User: What chemical problem does this site pose for a minibinder?

Model: The target, an FeS cluster biogenesis domain-containing protein from unclassified Elusimicrobiota, offers helices bearing both greasy and polar side chains beside an exposed strand edge. A binder must cover nonpolar surface while finding partners for the polar groups it buries. All structures and outcomes here are computed, with binding judged from predicted complexes rather than measured.

User: Here are the sequences.

Target: MRTFVTPGYLKALSEHSIDSPALYAPGSKALNILSKGGDPSWVVGDPTVQVESGIQEDDGRTLKVPSSFSFYAVRDDHEADCSCGCGGGSVVTFMLPEEY

Starting binder: GDYDFDYYFYLIRDEDGRYTYTEGEPYRDAKLSEEQRRALRGMLEKVVPVITAFLRELRKENPDVSVSRVVVRFHMKDGKPDPKAVELVIN

In silico complex, binder last:
């Protein structure tokens, strides 16, 4: 599985305290969820979700996780002959909502 | 000009938790000017600490995950590097 992180997501991380594990945990959890295949195929970092509420189901393909900033983590499955040249398989992309 | 090419760095974490990098696969002409090399090194120095922290947290949630390589990809335009993506290759 290949994982990509956009410039916007990197910048969002760098604008907060880089030494805080709480900053990176939502993205790490998103990758854990998405690496299992099937649904969900979207994890949304949502600063309006309370930490004590934990992960919230939004619909059958999307989970919301508490996060200090908004982000999307999206899994796409690619065909072996995909024009992107990836040779097939799953790709996860971390991005900001404005980059979608 | 306006031609695009990607330049890659591979990050390798040693046994002590320190990381080193090597220049990656040379797609297109990898002959960079000294100014371009300096700009790439400057951008890499900003990205590496963030990626290291992310990988540390990733291993806490995924203790059996092995990251075989980390690829930092830059887009070069008019002699200026712009970070395009960071790729994690997970086994």
């Amino acid at each position: 599985m290949r994982t990509f992180v956009t410039p916007g997501y990197l910048k969002a991380l760098s604008e907060h305290s880089i030494d805080s594990p709480a900053l990176y945990a939502p993205g790490s959890k998103a990758l854990n969820i998405l690496s299992k295949g099937g649904d969900p195929s979207w994890v949304v970092g949502d600063p309006t979700v309370q930490v004590e509420s934990g992960i919230q189901e939004d619909d059958g393909r999307t989970l919301k996780v508490p996060s200090s900033f908004s982000f999307y983590a999206v899994r796409d499955d690619h065909e072996a002959d995909c024009s992107c040249g990836c040779g097939g398989g799953s790709v996860v992309t971390f991005m900001l909502p404005e980059e979608y | 000009g306006d031609y695009d090419f990607d330049y890659y760095f591979y990050l390798i974490r040693d046994e002590d938790g320190r990381y080193t990098y090597t220049e990656g696969e040379p797609y297109r002409d990898a002959k960079l000017s000294e100014e371009q090399r300096r700009a790439l090194r400057g951008m890499l120095e900003k990205v590496v600490p963030v990626i290291t922290a992310f990988l540390r947290e990733l291993r806490k949630e995924n203790p059996d995950v092995s990251v075989s390589r980390v690829v930092v990809r830059f887009h070069m335009k008019d002699g200026k590097p712009d970070p395009k993506a960071v790729e994690l290759v997970i086994n």

What does L58I+V86A do to the binder?

Model: It ranks better and becomes the incumbent. In the binder's first helix, Leu58 touches only target Leu31, while Ile58 also packs against Ser28 and makes a backbone hydrogen bond there. On the binder's fourth strand, Ala86 gives up valine's backbone pairing with target Val5 and its packing on Leu10. Binder Phe54 gains target Tyr9 and Leu13. The helix may sit more snugly, but neither substitution can be credited alone.

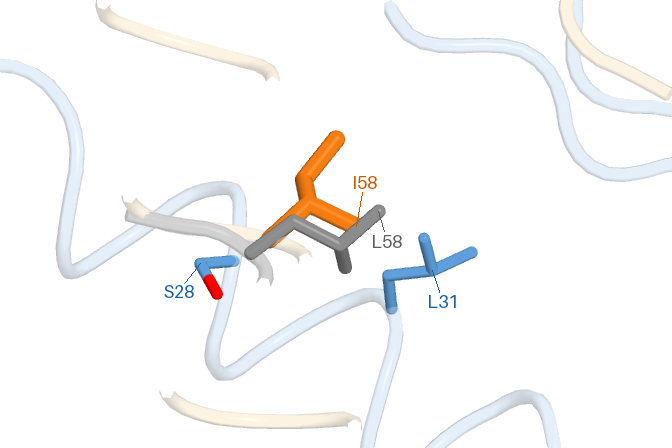
L58I beside target Ser28 and Leu31, with the old side chain gray, the new one orange and target residues blue. Each close-up shows one of several predicted models, with close polar atoms joined by dashes; some don't hold up in repeat predictions, and the text doesn't count them.

User: How does F54I fare?

Model: It ranks far worse, and no reliable complex emerges. The helix's Phe54 lies against target Tyr9, Leu13, Tyr24 and Gly27. Isoleucine is hydrophobic too, but probably cannot span that patch as a flat ring does.

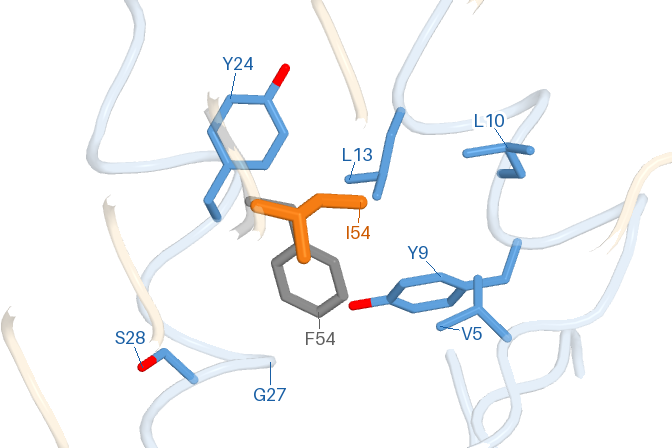
F54I among target Tyr9, Leu13, Tyr24 and Gly27.

User: And V50Q, a turn earlier in the helix?

Model: It is predicted to weaken binding. Gln50 keeps valine's contacts with target Leu13, Ser14 and Ile18 and adds a hydrogen bond to Tyr24, while binder Phe54 loses Leu13. That bond may not repay the cost of putting an amide in greasy surroundings.

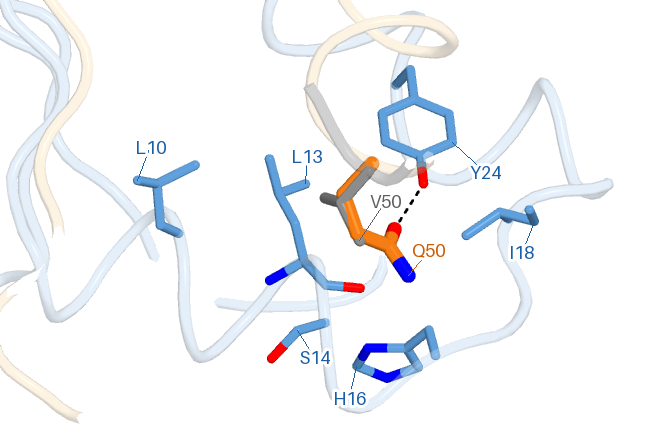
V50Q near target Leu13, Ser14, Ile18 and Tyr24.

User: What about V50L+E61H?

Model: This pair ranks worse. Leu50 touches the same residues as valine, but binder Val47 and Phe54 lose target Leu10 and Leu13, respectively. Near the helix's end, His61 gains a hydrogen bond to target Ser28 and forfeits glutamate's salt bridge with Lys29. Extra bulk or lost charge could be responsible.

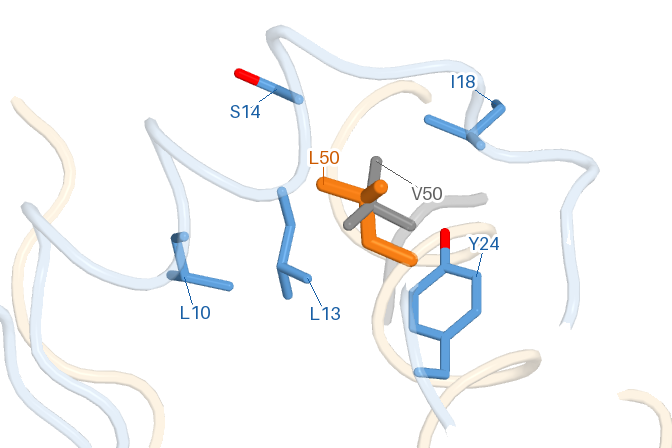
V50L near target Leu13, Ser14 and Ile18.

User: What happens with L88Y on the strand?

Model: It is computed to be unfavorable. Tyr88 retains leucine's backbone pairing and packing with target Val5 and also reaches Pro7 and Leu10, while binder Phe54 loses Leu13. The contacts do not clearly explain the decline.

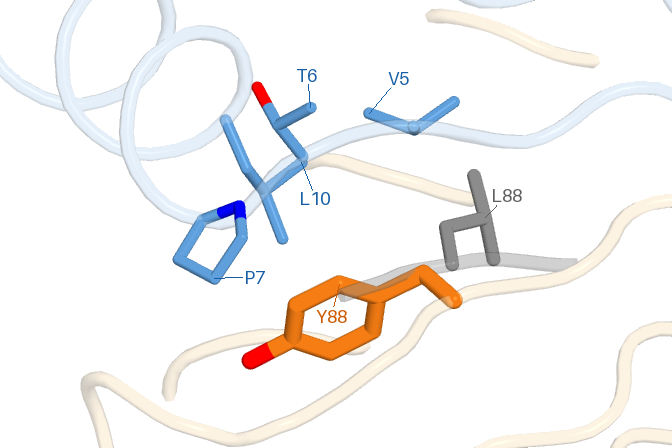
L88Y alongside target Val5, Pro7 and Leu10.

User: And E87H+I90E, on the same strand?

Model: The incumbent ranks better than this variant. Position 87 moves from target Thr6 and Pro7 to Leu10, and Glu90 only grazes Arg2, losing isoleucine's backbone pairing with Thr3. Binder Phe54 gains target Val5, but Val47, Phe54 and Leu88 each lose a hydrophobic contact. The strand seems to be displaced, though either substitution could cause that.

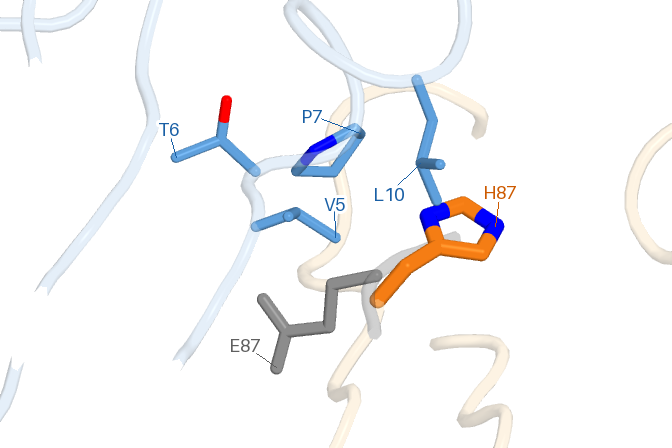
E87H near target Thr6, Pro7 and Leu10.

User: What does the next round show for V50E+E57L?

Model: It is predicted to be severely damaging, with no trustworthy binding mode. Glu50 would bring charge beside target Leu13 and Ile18. Leu57 replaces a helix glutamate that lies along target Pro21 and Tyr24, with a backbone hydrogen bond to Ser28. Burying a carboxylate is a plausible cause, but it is not tested alone.

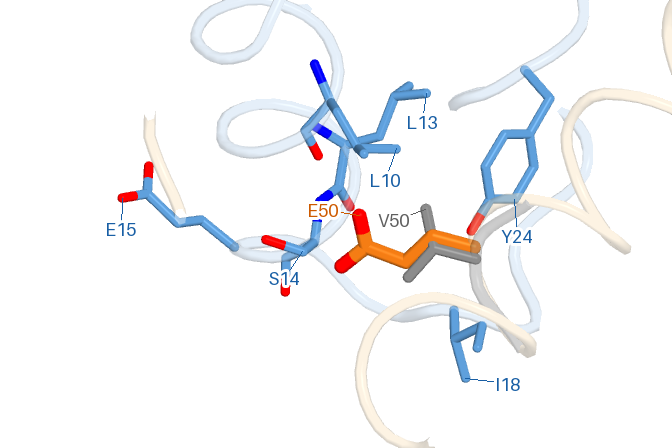
V50E, laid onto the earlier design's pose, near target Leu13, Ser14 and Ile18.

User: How about I51L+V89P?

Model: It ranks far worse, and its placement on the target is uncertain. Ile51 in the helix only brushes target Leu10, while Val89 in the strand packs against Phe4. Proline lacks a backbone NH and tends to disrupt strands, making it the likelier culprit of the two.

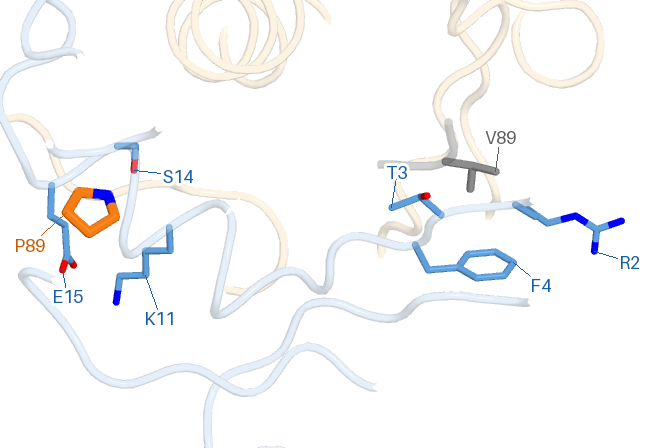
V89P, laid onto the earlier design's pose, near target Arg2, Thr3 and Phe4.

User: And N62H+A86R?

Model: These are computed to be highly unfavorable, yielding no credible complex. Asn62, in the loop after the helix, hydrogen bonds to target Asn32 and the backbone of Ser28, a geometry histidine may not match. Arg86 puts a long, charged chain where alanine just skims target Thr6, Pro7 and Leu10. Either could upset the fit.

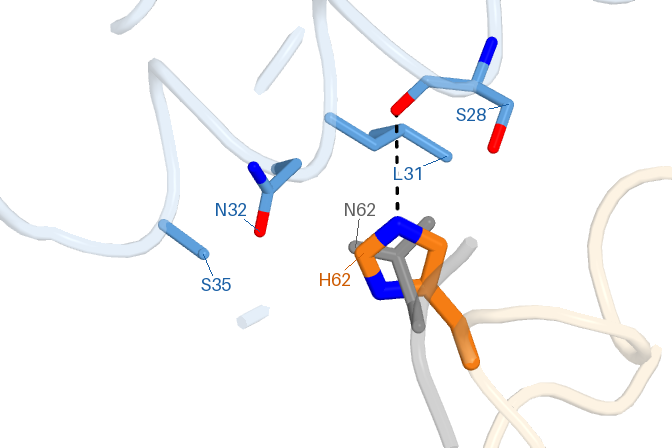
N62H near target Ser28, Leu31 and Asn32.

User: What does I58R do?

Model: It ranks far below the incumbent and cannot be placed with confidence. Ile58 rests on target Ser28 and Leu31, where arginine would probably bury a bulky charged group without a partner.

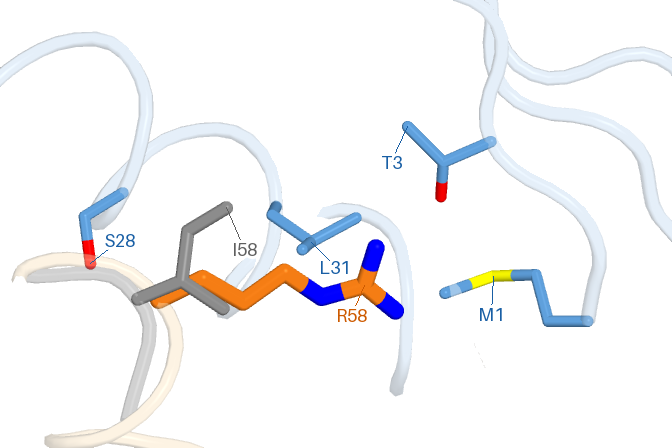
I58R, laid onto the earlier design's pose, beside target Ser28 and Leu31.

User: And I58V+E61R?

Model: Binding is predicted to weaken. Val58 still touches target Ser28 and Leu31 but lacks the backbone hydrogen bond. Arg61 lies against target Ala25 and Ser28, losing the Lys29 salt bridge and the backbone bond to Asn32. Binder Phe54 also loses target Tyr9 and Leu13. A smaller side chain and a reversed charge may both loosen the helix.

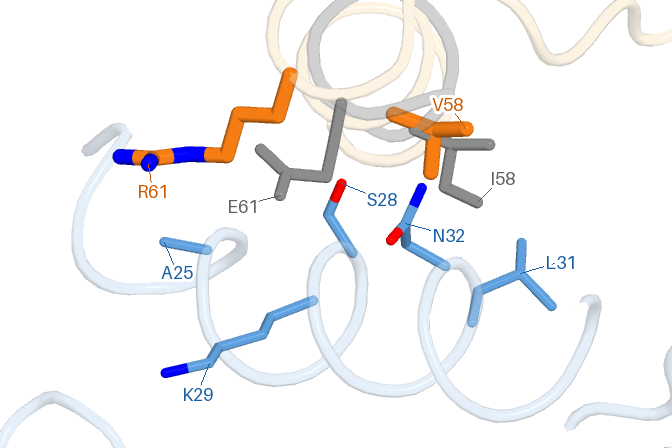
I58V+E61R near target Ala25, Ser28, Lys29, Leu31 and Asn32.

User: What about I58S?

Model: It is predicted to be very damaging, leaving no dependable pose. Serine is probably too small and polar to replace isoleucine against target Ser28 and Leu31. Together with the arginine result, this suggests a need for a medium-sized hydrophobic residue.

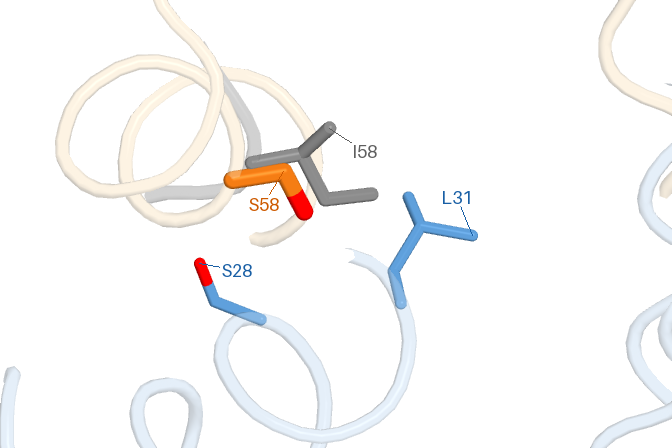
I58S beside target Ser28 and Leu31.

User: How does A53S compare?

Model: It is predicted to be tolerated, ranking about level, so the incumbent stays. Ser53 touches target Tyr24 from the helix just as alanine does. Binder Ile58 loses its backbone bond to target Ser28, which suggests that this bond is not decisive.

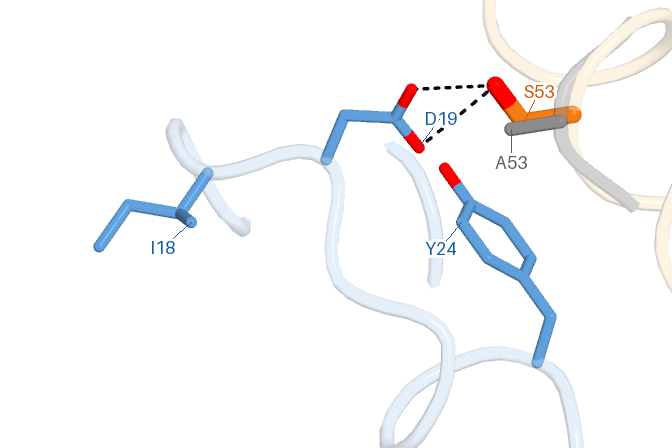
A53S near target Ile18, Asp19 and Tyr24.

User: And E57Y?

Model: It ranks worse. Tyr57 preserves glutamate's packing on target Pro21 and Tyr24 and the backbone bond to Ser28, so the contacts leave the result unexplained.

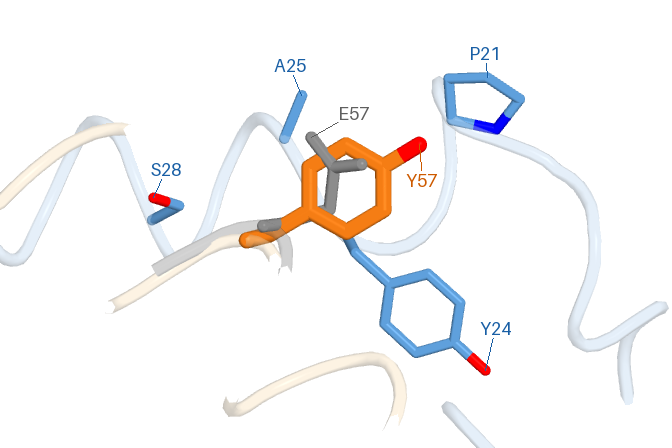
E57Y alongside target Pro21, Tyr24, Ala25 and Ser28.

User: What happens with A53G?

Model: The ranking is essentially unchanged, and the incumbent remains. Gly53 hardly reaches target Tyr24, and binder Val47 and Phe54 lose target Leu10 and Leu13. Alanine's methyl group apparently contributes little.

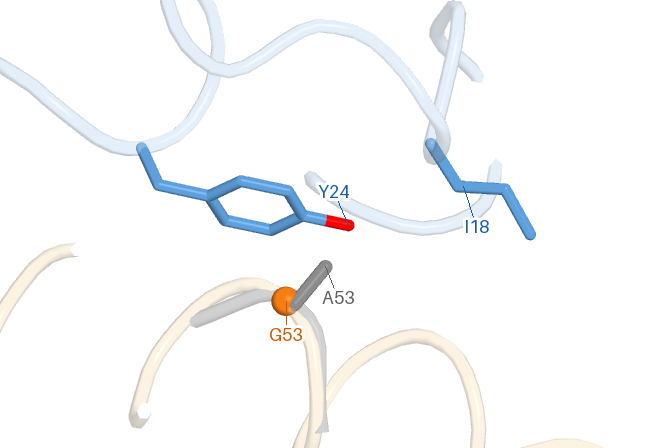
A53G near target Ile18 and Tyr24.

User: What about P83L, on the fourth strand?

Model: It is predicted to be advantageous and becomes the incumbent. Pro83 only grazes target Pro7, whereas Leu83 packs against it, probably covering more nonpolar surface. Binder Phe54 loses target Leu13 here too, so that loss alone is a poor explanation for earlier declines.

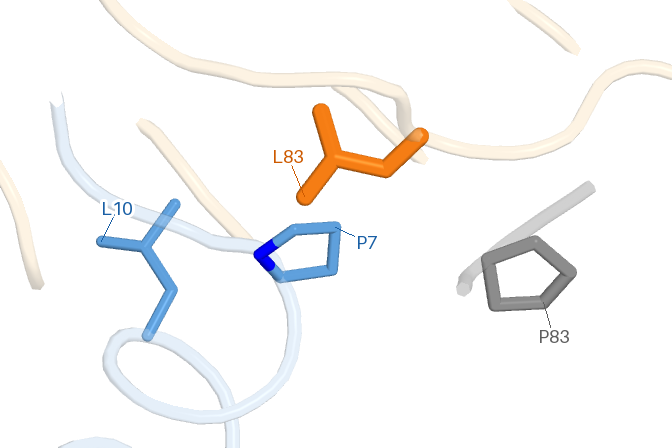
P83L near target Pro7 and Leu10, with the old binder laid onto the new pose.

User: How does E61L+L88E fare?

Model: It ranks far worse. Leu61 stays against target Ser28 and Lys29 but cannot form the salt bridge. In this incumbent, Leu88 pairs with the backbone of target Thr3 and packs on Thr3 and Val5; Glu88 keeps only the pairing. Binder Arg73 also ends up near the like-charged target Arg2. Lost attraction, lost packing and added repulsion may all contribute.

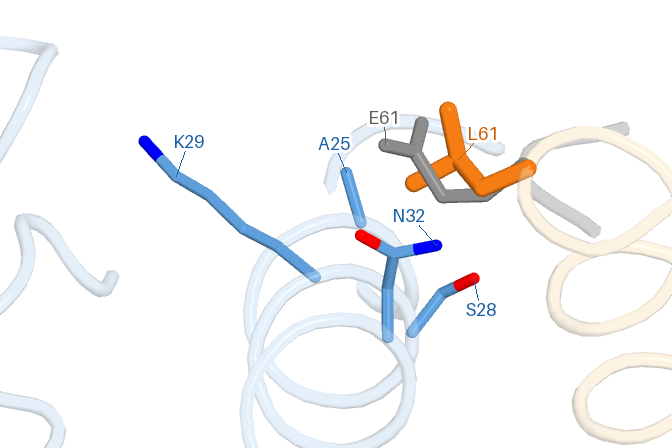
E61L near target Ser28, Lys29 and Asn32.

User: And F54Y+A85M?

Model: The pair is computed to be unfavorable. Tyr54 keeps target Tyr9, Tyr24 and Gly27 and hydrogen bonds to the Gly27 backbone, but loses phenylalanine's contact with Phe94. On the strand, Met85 packs against target Phe4, Val5 and Thr6, where alanine scarcely meets Val5. The hydroxyl may shift the ring, or methionine may crowd the strand.

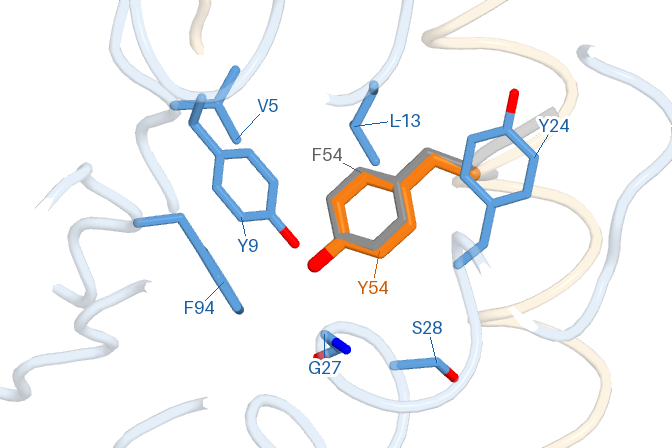
F54Y among target Tyr9, Tyr24, Gly27 and Phe94.

User: What does I90H do?

Model: It is predicted to strengthen binding and is carried forward. Ile90 makes only glancing contact with target Thr3 and Leu31. His90 packs against Met1, Arg2 and Thr3 and hydrogen bonds to Thr3. A polar ring seems to suit this partly polar end of the target's strand.

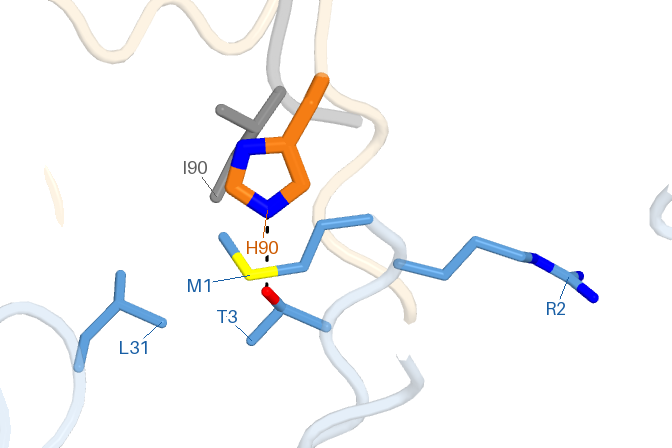
I90H beside target Met1, Arg2, Thr3 and Leu31.

User: Which design is best overall?

Model: The one carrying L58I+V86A+P83L+I90H, which ranks far better than the start and has a confidently predicted interface.

Final binder: GDYDFDYYFYLIRDEDGRYTYTEGEPYRDAKLSEEQRRALRGMLEKVVPVITAFLREIRKENPDVSVSRVVVRFHMKDGKPDLKAAELVHN

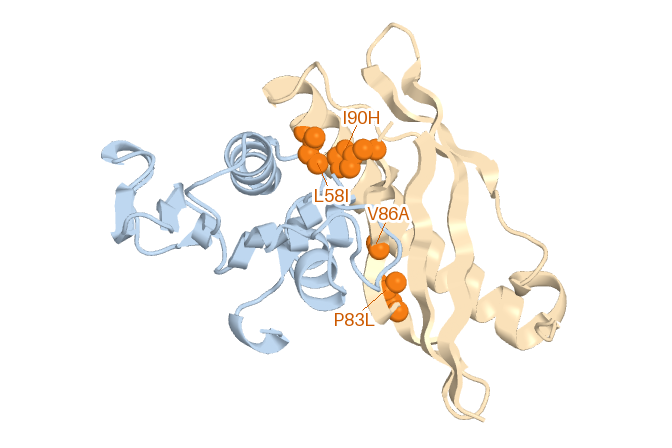
The whole final complex, with the target pale blue, the binder pale orange and side chains that differ from the start shown as orange spheres.

User: What does this target want from a binder?

Model: The predictions favor a helix and a strand working together. On the binder's helix, they favor a compact hydrophobe at 50 against target Leu13, phenylalanine at 54 between Tyr9, Tyr24, Gly27 and Phe94, and isoleucine at 58 against Leu31. Glutamate is preferred over tyrosine at 57, while 53 accepts alanine, serine or glycine. Binder Glu61 and Asn62 supply polar partners for target Lys29 and Asn32, though neither is tested alone.

On the binder's strand, the final model pairs the backbones of Ala86 and Leu88 with target Val5 and Thr3, and Glu87 forms a salt bridge with Arg2, although the pairing shifts between models. Leucine at 83 and histidine at 90 are favored at either end.

The predictions argue against losing the ring at 54, charged or small polar residues at 58, glutamine at 50 and tyrosine at 88. Less certainly, since these come from paired substitutions, they discourage charge at 50, glutamate at 88, proline at 89 and removing the acid at 61.